# Fitting a minibinder to L-rhamnose 1-epimerase

The surface in front of us belongs to L-rhamnose 1-epimerase: a pocket lined with aromatic and aliphatic side chains, bordered by helices and loops carrying scattered charges. An 88-residue minibinder covers it, mainly with its third helix, the preceding loop and its C-terminal tail. Structures and outcomes alike are computed, not measured: each swap's effect is inferred from a model's assessment of the interface.

Target: MRRVAQVIGLRPGKAAEYRELHRAVPGPVLDRLRRSHIANYSIHLLGDRLFSYFEYHGEDLAADLALMADDPATQEWWRLTAPCQRPVDEAGPGAWWASGEQVFLME

Starting binder: NEFEELLKKVRELLEKIKKEEISEEMKEELRELVKEYKEIMDGYLEKNDWYDPPIDDFMLIVGVEAAIVIAAKKLGIKVDVEFNYPNF

Folding the sequences together gives this model.
């Protein structure tokens, strides 16, 4: 099992829209996440940043995330969420969410 | 556009992988496609703002990266392309 924590910026004026979108996430989007072995997925908003956390129970995270990109319901969802988001400099060129290094764990 | 042409090439390789035994030629083909992707993406980033990309560009580039990752997995090779879009 892998613990994944990521950060992305929230574009100015998009906080209300982003919150509204997540009040009723489409069932097929949630089903695709579950089929990619993602659990306990949360997104926290603070200031102009979004912090995500999820637990991955599969064998190949990159492959399972790539399968999400082939899912039509997920594609439609990303067309709504991506315009609200802005990558942080720490993500690097061509990246979207920036991954954090786990520096502490207490079970 | 160059990403559309590249996506078509990767999808054609994926069809070969489904229908044929995996070969060293297929692995080399993917490595060449990854080099092509890197060149096209470097050019794109020099001319465009990745902080606010047009949504069609975003979805197309994400699609290319995903197809490459899937192909690399099926071929059992490592490529210098990461997919970090757990966007919700």
């Amino acid at each position: 099992m892998r613990r994944v924590a990521q950060v992305i910026g929230l574009r100015p004026g998009k906080a209300a829209e982003y919150r509204e979108l997540h009040r009723a996430v489409p069932g097929p989007v949630l089903d695709r996440l579950r089929r990619s072995h993602i659990a306990n997925y949360s997104i926290h908003l603070l200031g102009d940043r979004l912090f995500s956390y999820f637990e991955y129970h599969g064998e190949d995270l990159a492959a399972d995330l790539a399968l999400m990109a082939d899912d039509p319901a997920t594609q439609e969802w990303w067309r709504l969420t991506a315009p609200c988001q802005r990558p942080v400099d720490e993500a690097g060129p061509g990246a979207w969410w920036a991954s954090g290094e786990q520096v502490f764990l207490m079970e | 556009n160059e990403f559309e042409e590249l996506l078509k090439k990767v999808r054609e390789l994926l069809e070969k992988i489904k229908k044929e035994e995996i070969s060293e030629e297929m692995k080399e083909e993917l490595r060449e496609l990854v080099k092509e992707y890197k060149e096209i993406m470097d050019g794109y980033l020099e001319k465009n703002d990745w902080y606010d990309p047009p949504i069609d560009d975003f979805m197309l580039i994400v699609g290319v990266e995903a197809a490459i990752v899937i192909a690399a997995k099926k071929l059992g090779i490592k490529v210098d392309v990461e997919f970090n879009y757990p966007n919700f």

Each variant is compared with the current lead, the best design so far. Residues are the binder's unless marked as the target's.

## Asn87Ser

Problem: Is the Asn87Ser variant a weaker or stronger partner for the target?

Solution: Stronger, the model predicts, so it becomes the current lead. In the tail, serine preserves asparagine's hydrogen bonds to target Trp78 and Gln85 and adds one to target Thr81, which may help.

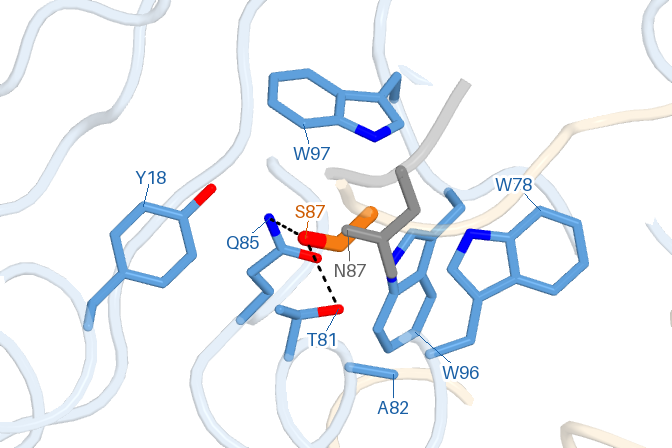
Asn87Ser, with the old side chain gray, the new orange, and target residues, including Trp78, Thr81 and Gln85, blue. The close-ups each come from a single predicted structure, whose polar contacts are dashed; the text goes by what most predictions agree on, which may be fewer bonds.

## Asn84Val/Ser87Arg

Problem: Hypothetically, would Asn84Val/Ser87Arg make binding worse or better?

Solution: Neither, by prediction, and the lead stands. Valine loses asparagine's contact with target Ala95. Arginine gives up serine's bonds to target Thr81 and Gln85 but lies against target Trp78 and Trp96, perhaps compensating.

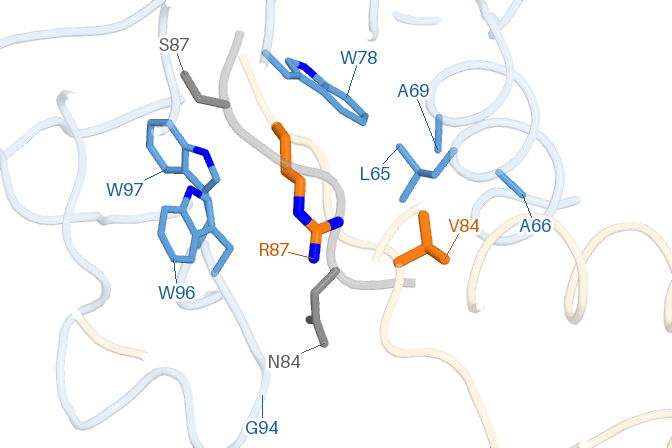
Asn84Val/Ser87Arg with target Leu65, Trp78 and Trp96.

## Asp52Arg/Phe88Gln

Problem: Asp52Arg/Phe88Gln: keep or toss?

Solution: Toss; predicted binding worsens. In the loop, Asp52's salt bridge to target Arg11 becomes a meeting of like charges. In the pocket, polar glutamine loses phenylalanine's contacts with target Val29 and Trp77. Either swap could be responsible.

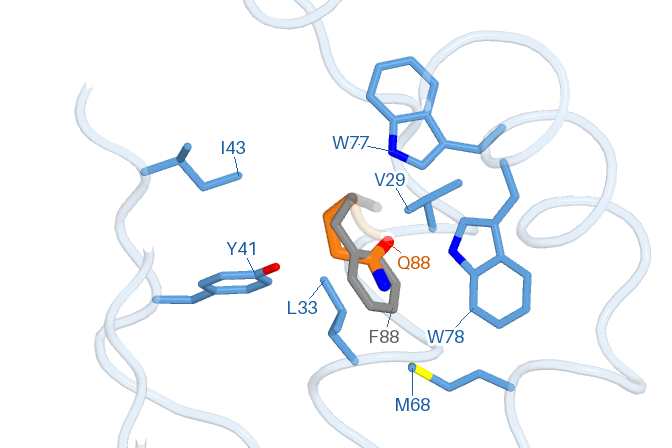
Phe88Gln with target Val29, Leu33 and Trp77.

## Val69Ile/Phe88Trp

Problem: May I ask whether Val69Ile/Phe88Trp is bad news for binding?

Solution: Neither good nor bad in the model, so we retain the lead. On the third helix, isoleucine touches target Ala62 and Ala66, as valine does. The larger tryptophan reaches target Met68 and Trp78 but leaves target Val29, possibly an even trade.

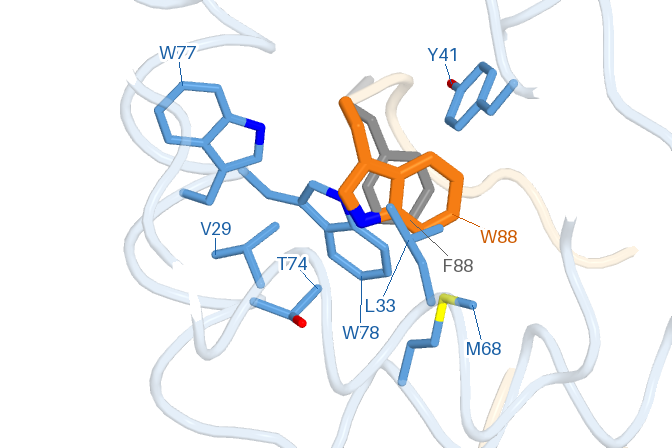
Phe88Trp among target Val29, Met68 and Trp78.

## Pro53Asp

Problem: Does Pro53Asp make a weaker or stronger partner?

Solution: Weaker, as computed, so we drop it. Proline rests on target Trp96, whereas aspartate finds no lasting contact. Nearby Trp50 also loses its hydrogen bonds to the target backbone, suggesting that the rigid proline holds this loop in position.

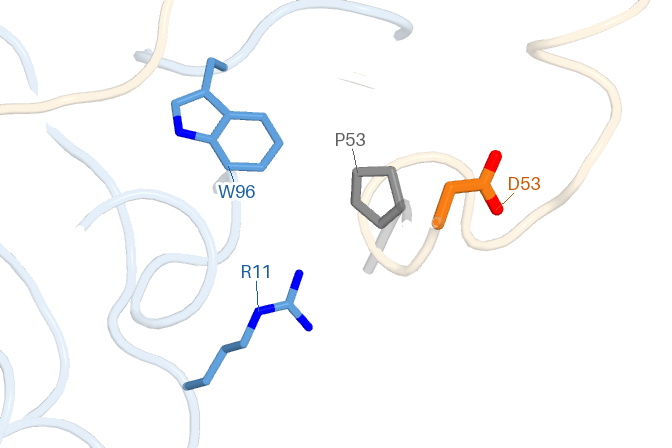
Pro53Asp with target Arg11 and Trp96.

## Tyr51Lys/Tyr85Phe

Problem: Would Tyr51Lys/Tyr85Phe make this binder worse or better?

Solution: Better, by prediction, and both swaps carry forward. Lysine replaces tyrosine's hydrogen bond to target Asp89 with a salt bridge. Without its hydroxyl, ring 85 leaves target Gln6 for the largely nonpolar company of target Leu33, Ile38, Tyr41 and Met68. Both changes make chemical sense, but we cannot divide the credit.

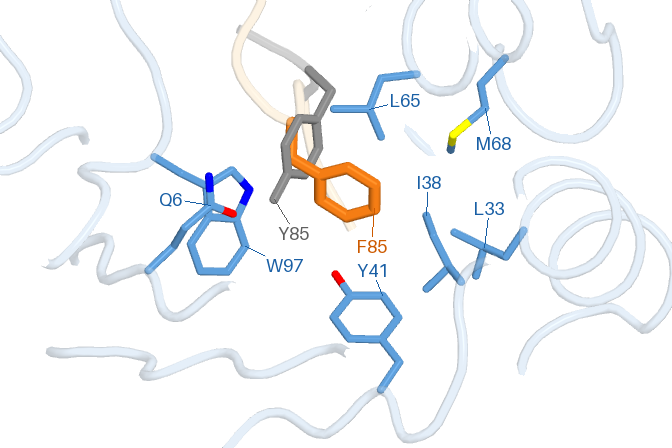
Tyr85Phe among target Gln6, Leu33, Tyr41 and Met68.

## Trp50Phe/Ser87Asn

Problem: Trp50Phe/Ser87Asn: keep or toss, binding-wise?

Solution: Toss; modelled binding weakens. Phenylalanine lacks tryptophan's ring NH, and the hydrogen bonds to the backbone of target Gly94 and Ala95 disappear. Asparagine only grazes target Thr81 and Gln85, to which serine bonds.

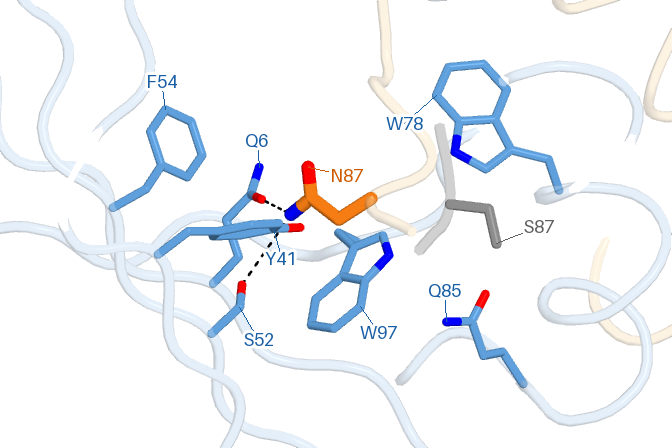
Ser87Asn with target Trp78, Gln85 and Trp97.

## Asp56Met/Phe83Val

Problem: If you don't mind my asking, is Asp56Met/Phe83Val bad news?

Solution: Yes, predicted binding suffers, and neither swap stays. On the third helix, uncharged methionine forfeits the salt bridge to target Arg79. In the tail, the smaller valine still reaches target Ala66 but misses target Leu65.

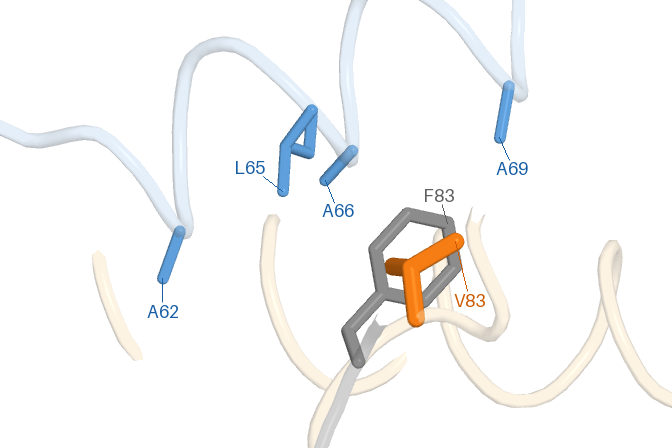
Phe83Val with target Leu65 and Ala66.

## Val34Ala/Pro86Asn

Problem: Is the Val34Ala/Pro86Asn variant a weaker or stronger partner?

Solution: Stronger, the calculation suggests, and it takes the lead. Proline's contact with target Trp78 gives way to asparagine's hydrogen bond to target Tyr41, while its backbone bond shifts from target Trp96 to target Trp97. Position 34, on the second helix, sits outside the interface, so the tail is the likelier cause, though neither swap is tested alone.

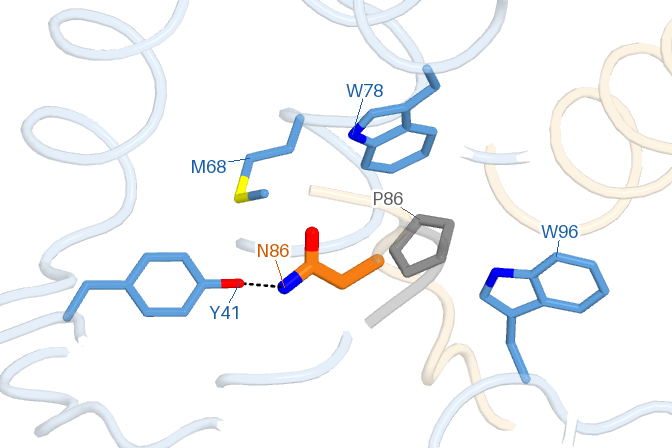
Pro86Asn with target Tyr41, Trp78 and Trp96.

## Ile55Tyr/Phe88Tyr

Problem: Suppose we try Ile55Tyr/Phe88Tyr: worse binding or better?

Solution: Far worse in the model, so the lead holds. On the third helix, Tyr55 loses isoleucine's packing against target Arg79 and Pro83, and neighbouring Asp56 loses its salt bridge. Tyr88 brings a hydroxyl into a mostly hydrophobic pocket and no longer meets target Val25 or Ile43.

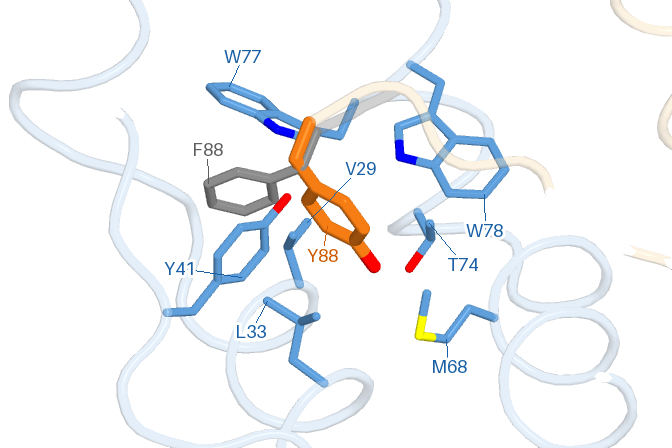
Phe88Tyr among target Leu33, Met68 and Trp77.

## Phe83Leu/Ser87Trp

Problem: Do we keep or toss Phe83Leu/Ser87Trp?

Solution: Toss; expected binding falls sharply. Leucine loses contact with target Ala69. Tryptophan lies against target Trp78 but sacrifices serine's hydrogen bonds to target Thr81, Ala82, Gln85 and Trp96, perhaps because its rigid bulk cannot fit that niche.

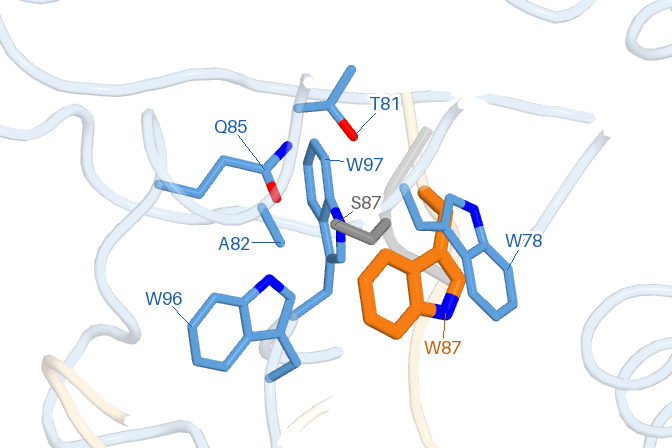
Ser87Trp with target Trp78, Thr81 and Gln85.

## Val62Gln/Phe88Val

Problem: May I ask whether Val62Gln/Phe88Val is bad news?

Solution: Yes, very bad for predicted binding, and we discard it. Position 62 only brushes the target with either side chain. Val88 loses the ring's packing against target His22, Val29, Ile43 and Trp77, so an underfilled pocket is the likelier explanation.

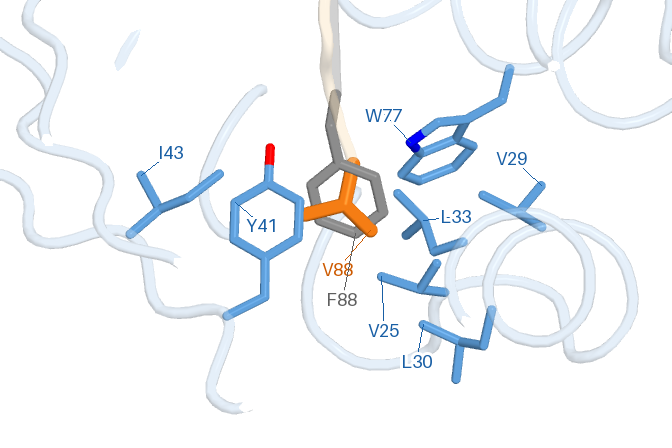
Phe88Val among target Val29, Ile43 and Trp77.

## Phe58Ala/Phe88Tyr

Problem: Does Phe58Ala/Phe88Tyr give the target a weaker or stronger partner?

Solution: Much weaker, as modelled, so the lead remains. Alanine removes the third helix's aromatic contact with target Ala82 and Trp96, and Tyr88 again misses target Val25 and Ile43. Both Tyr88 variants fare badly, but each includes another plausible culprit.

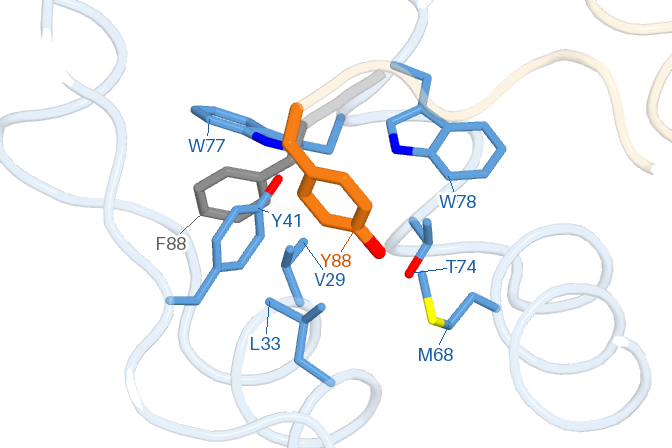
Phe88Tyr with target Val29, Tyr41 and Trp78.

## Val64Thr/Val81Ile

Problem: Hypothetically, would Val64Thr/Val81Ile worsen binding or improve it?

Solution: Improve it, the model says, making this the current lead. Neither position 64, on the third helix, nor 81, in the tail, holds a target contact before or after. The contacts do not explain this gain.

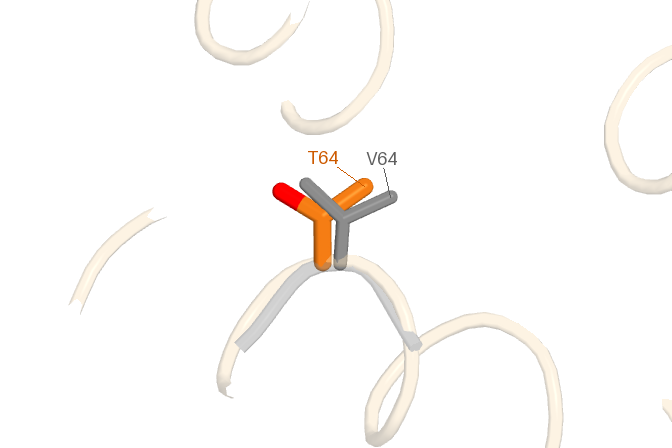
Val64Thr, with no target residue close enough to draw.

## Ile55Tyr

Problem: Ile55Tyr by itself: keep or toss?

Solution: Toss; computed binding declines. Tyrosine touches target Pro83 but loses target Arg79, so branched isoleucine seems the better shape. The decline is smaller than with Ile55Tyr/Phe88Tyr, hinting that Tyr88 carries its own cost.

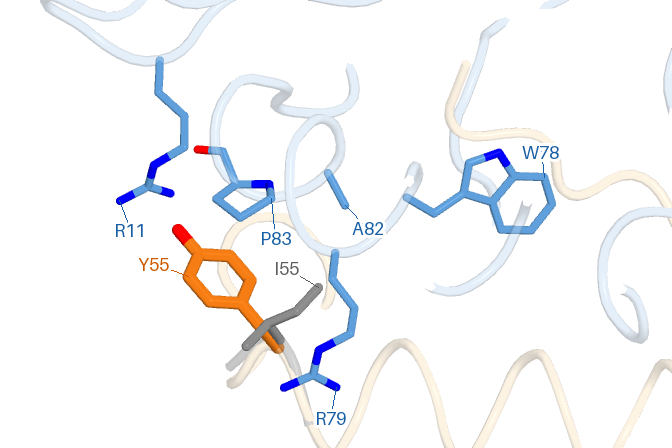
Ile55Tyr with target Arg79 and Pro83.

## Lys51Arg/Asp56Glu

Problem: Would you say Lys51Arg/Asp56Glu is bad news for binding?

Solution: No, neither good nor bad by prediction, and the lead is unchanged. Glutamate preserves the salt bridge to target Arg79. Arginine loses the bridge to target Asp89 and sits near the positive target Arg86, so the contacts leave this tolerance unexplained.

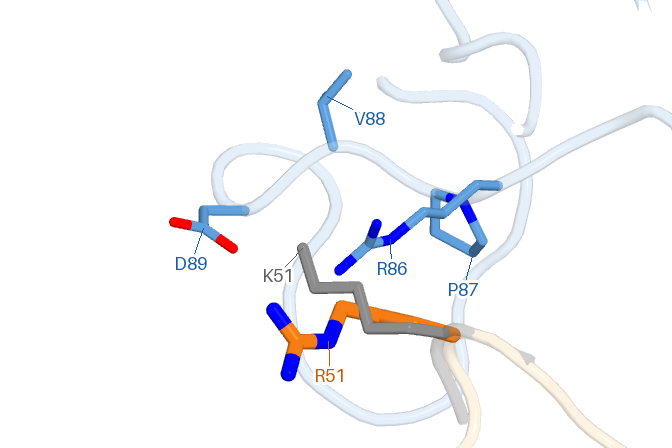
Lys51Arg with target Arg86 and Asp89.

## Met41Arg/Glu82Arg

Problem: Is the Met41Arg/Glu82Arg variant a weaker or stronger partner?

Solution: Apparently neither in the model, so we pass it over. Met41, on the second helix, only skims target Gly94, as the tail's Glu82 does target Ala62. Neither arginine settles on the target, but there is probably little to lose.

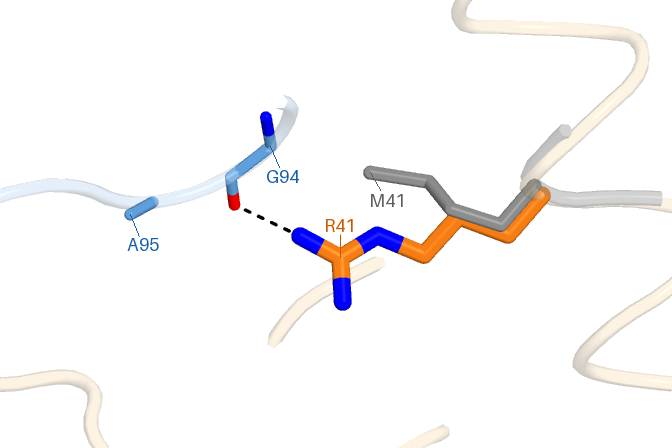
Met41Arg with target Gly94 and Ala95.

## Lys16Arg/Met41Phe

Problem: Would Lys16Arg/Met41Phe make binding worse or better?

Solution: Neither, as calculated, and the lead stays. Position 16, on the first helix, is outside the interface. Phenylalanine makes fuller contact with target Gly94 than methionine does, but glycine presumably offers little surface to bury.

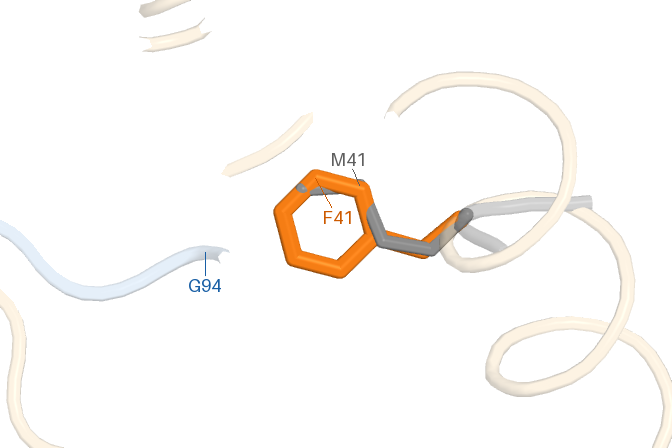
Met41Phe beside target Gly94.

## Lys51Thr

Problem: Lys51Thr: keep or toss?

Solution: Either; predicted binding is about the same, and we stay with lysine. Threonine loses the salt bridge to target Asp89, still touches target Arg86 and bonds through its backbone to target Arg11. The bridge thus looks dispensable, which points tentatively to Phe85 for the gain from Tyr51Lys/Tyr85Phe.

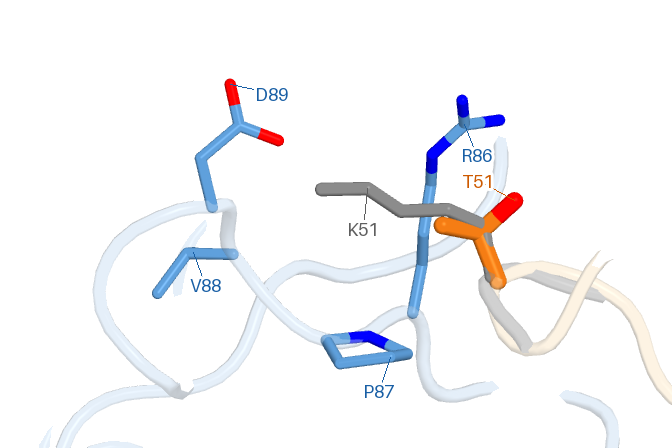
Lys51Thr with target Arg86 and Asp89.

## What this target wants

The best design overall carries Val34Ala/Tyr51Lys/Val64Thr/Val81Ile/Tyr85Phe/Pro86Asn/Asn87Ser. It is predicted to bind far better than the start, with a confidently modelled interface.

Final binder: NEFEELLKKVRELLEKIKKEEISEEMKEELRELAKEYKEIMDGYLEKNDWKDPPIDDFMLIVGTEAAIVIAAKKLGIKVDIEFNFNSF

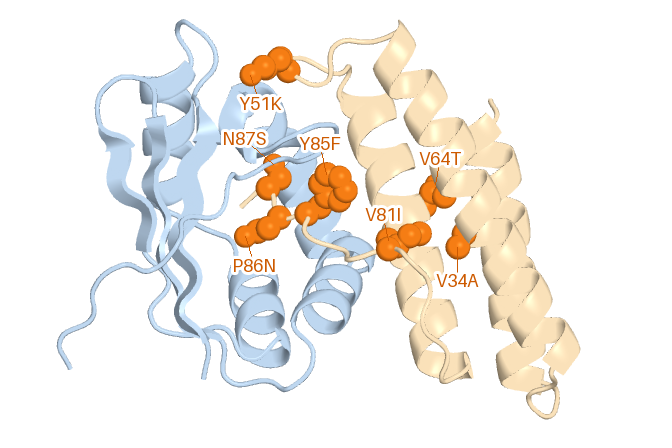
The final complex, target pale blue and binder pale orange, with side chains that differ from the start as orange spheres.

The predictions favor a tail that combines hydrophobic packing with hydrogen bonds. Phe88 fills the pocket around target Val29, Leu33, Tyr41 and Trp77. Tryptophan seems tolerated there, while variants with glutamine, valine or tyrosine lose ground, always alongside another swap. Ser87 bonds around target Thr81 and Gln85 and is preferred to asparagine and probably tryptophan, while Asn86 bonds to target Tyr41. Phe83 covers target Leu65 and Ala66, and Phe85 ends up against target Gly94, Ala95 and Trp96.

In the loop and third helix, the predictions favor Trp50 for bonding to the target backbone, Pro53 and Phe58 against target Trp96, and branched Ile55 against target Arg79 and Pro83. Acidic side chains at 52 and 56 appear to suit target Arg11 and Arg79, while positions 41 and 51 accept varied chemistry. The swaps most clearly disfavored on their own are Pro53Asp and Ile55Tyr, and the paired variants also caution against breaking those acidic salt bridges or shrinking the aromatic anchors.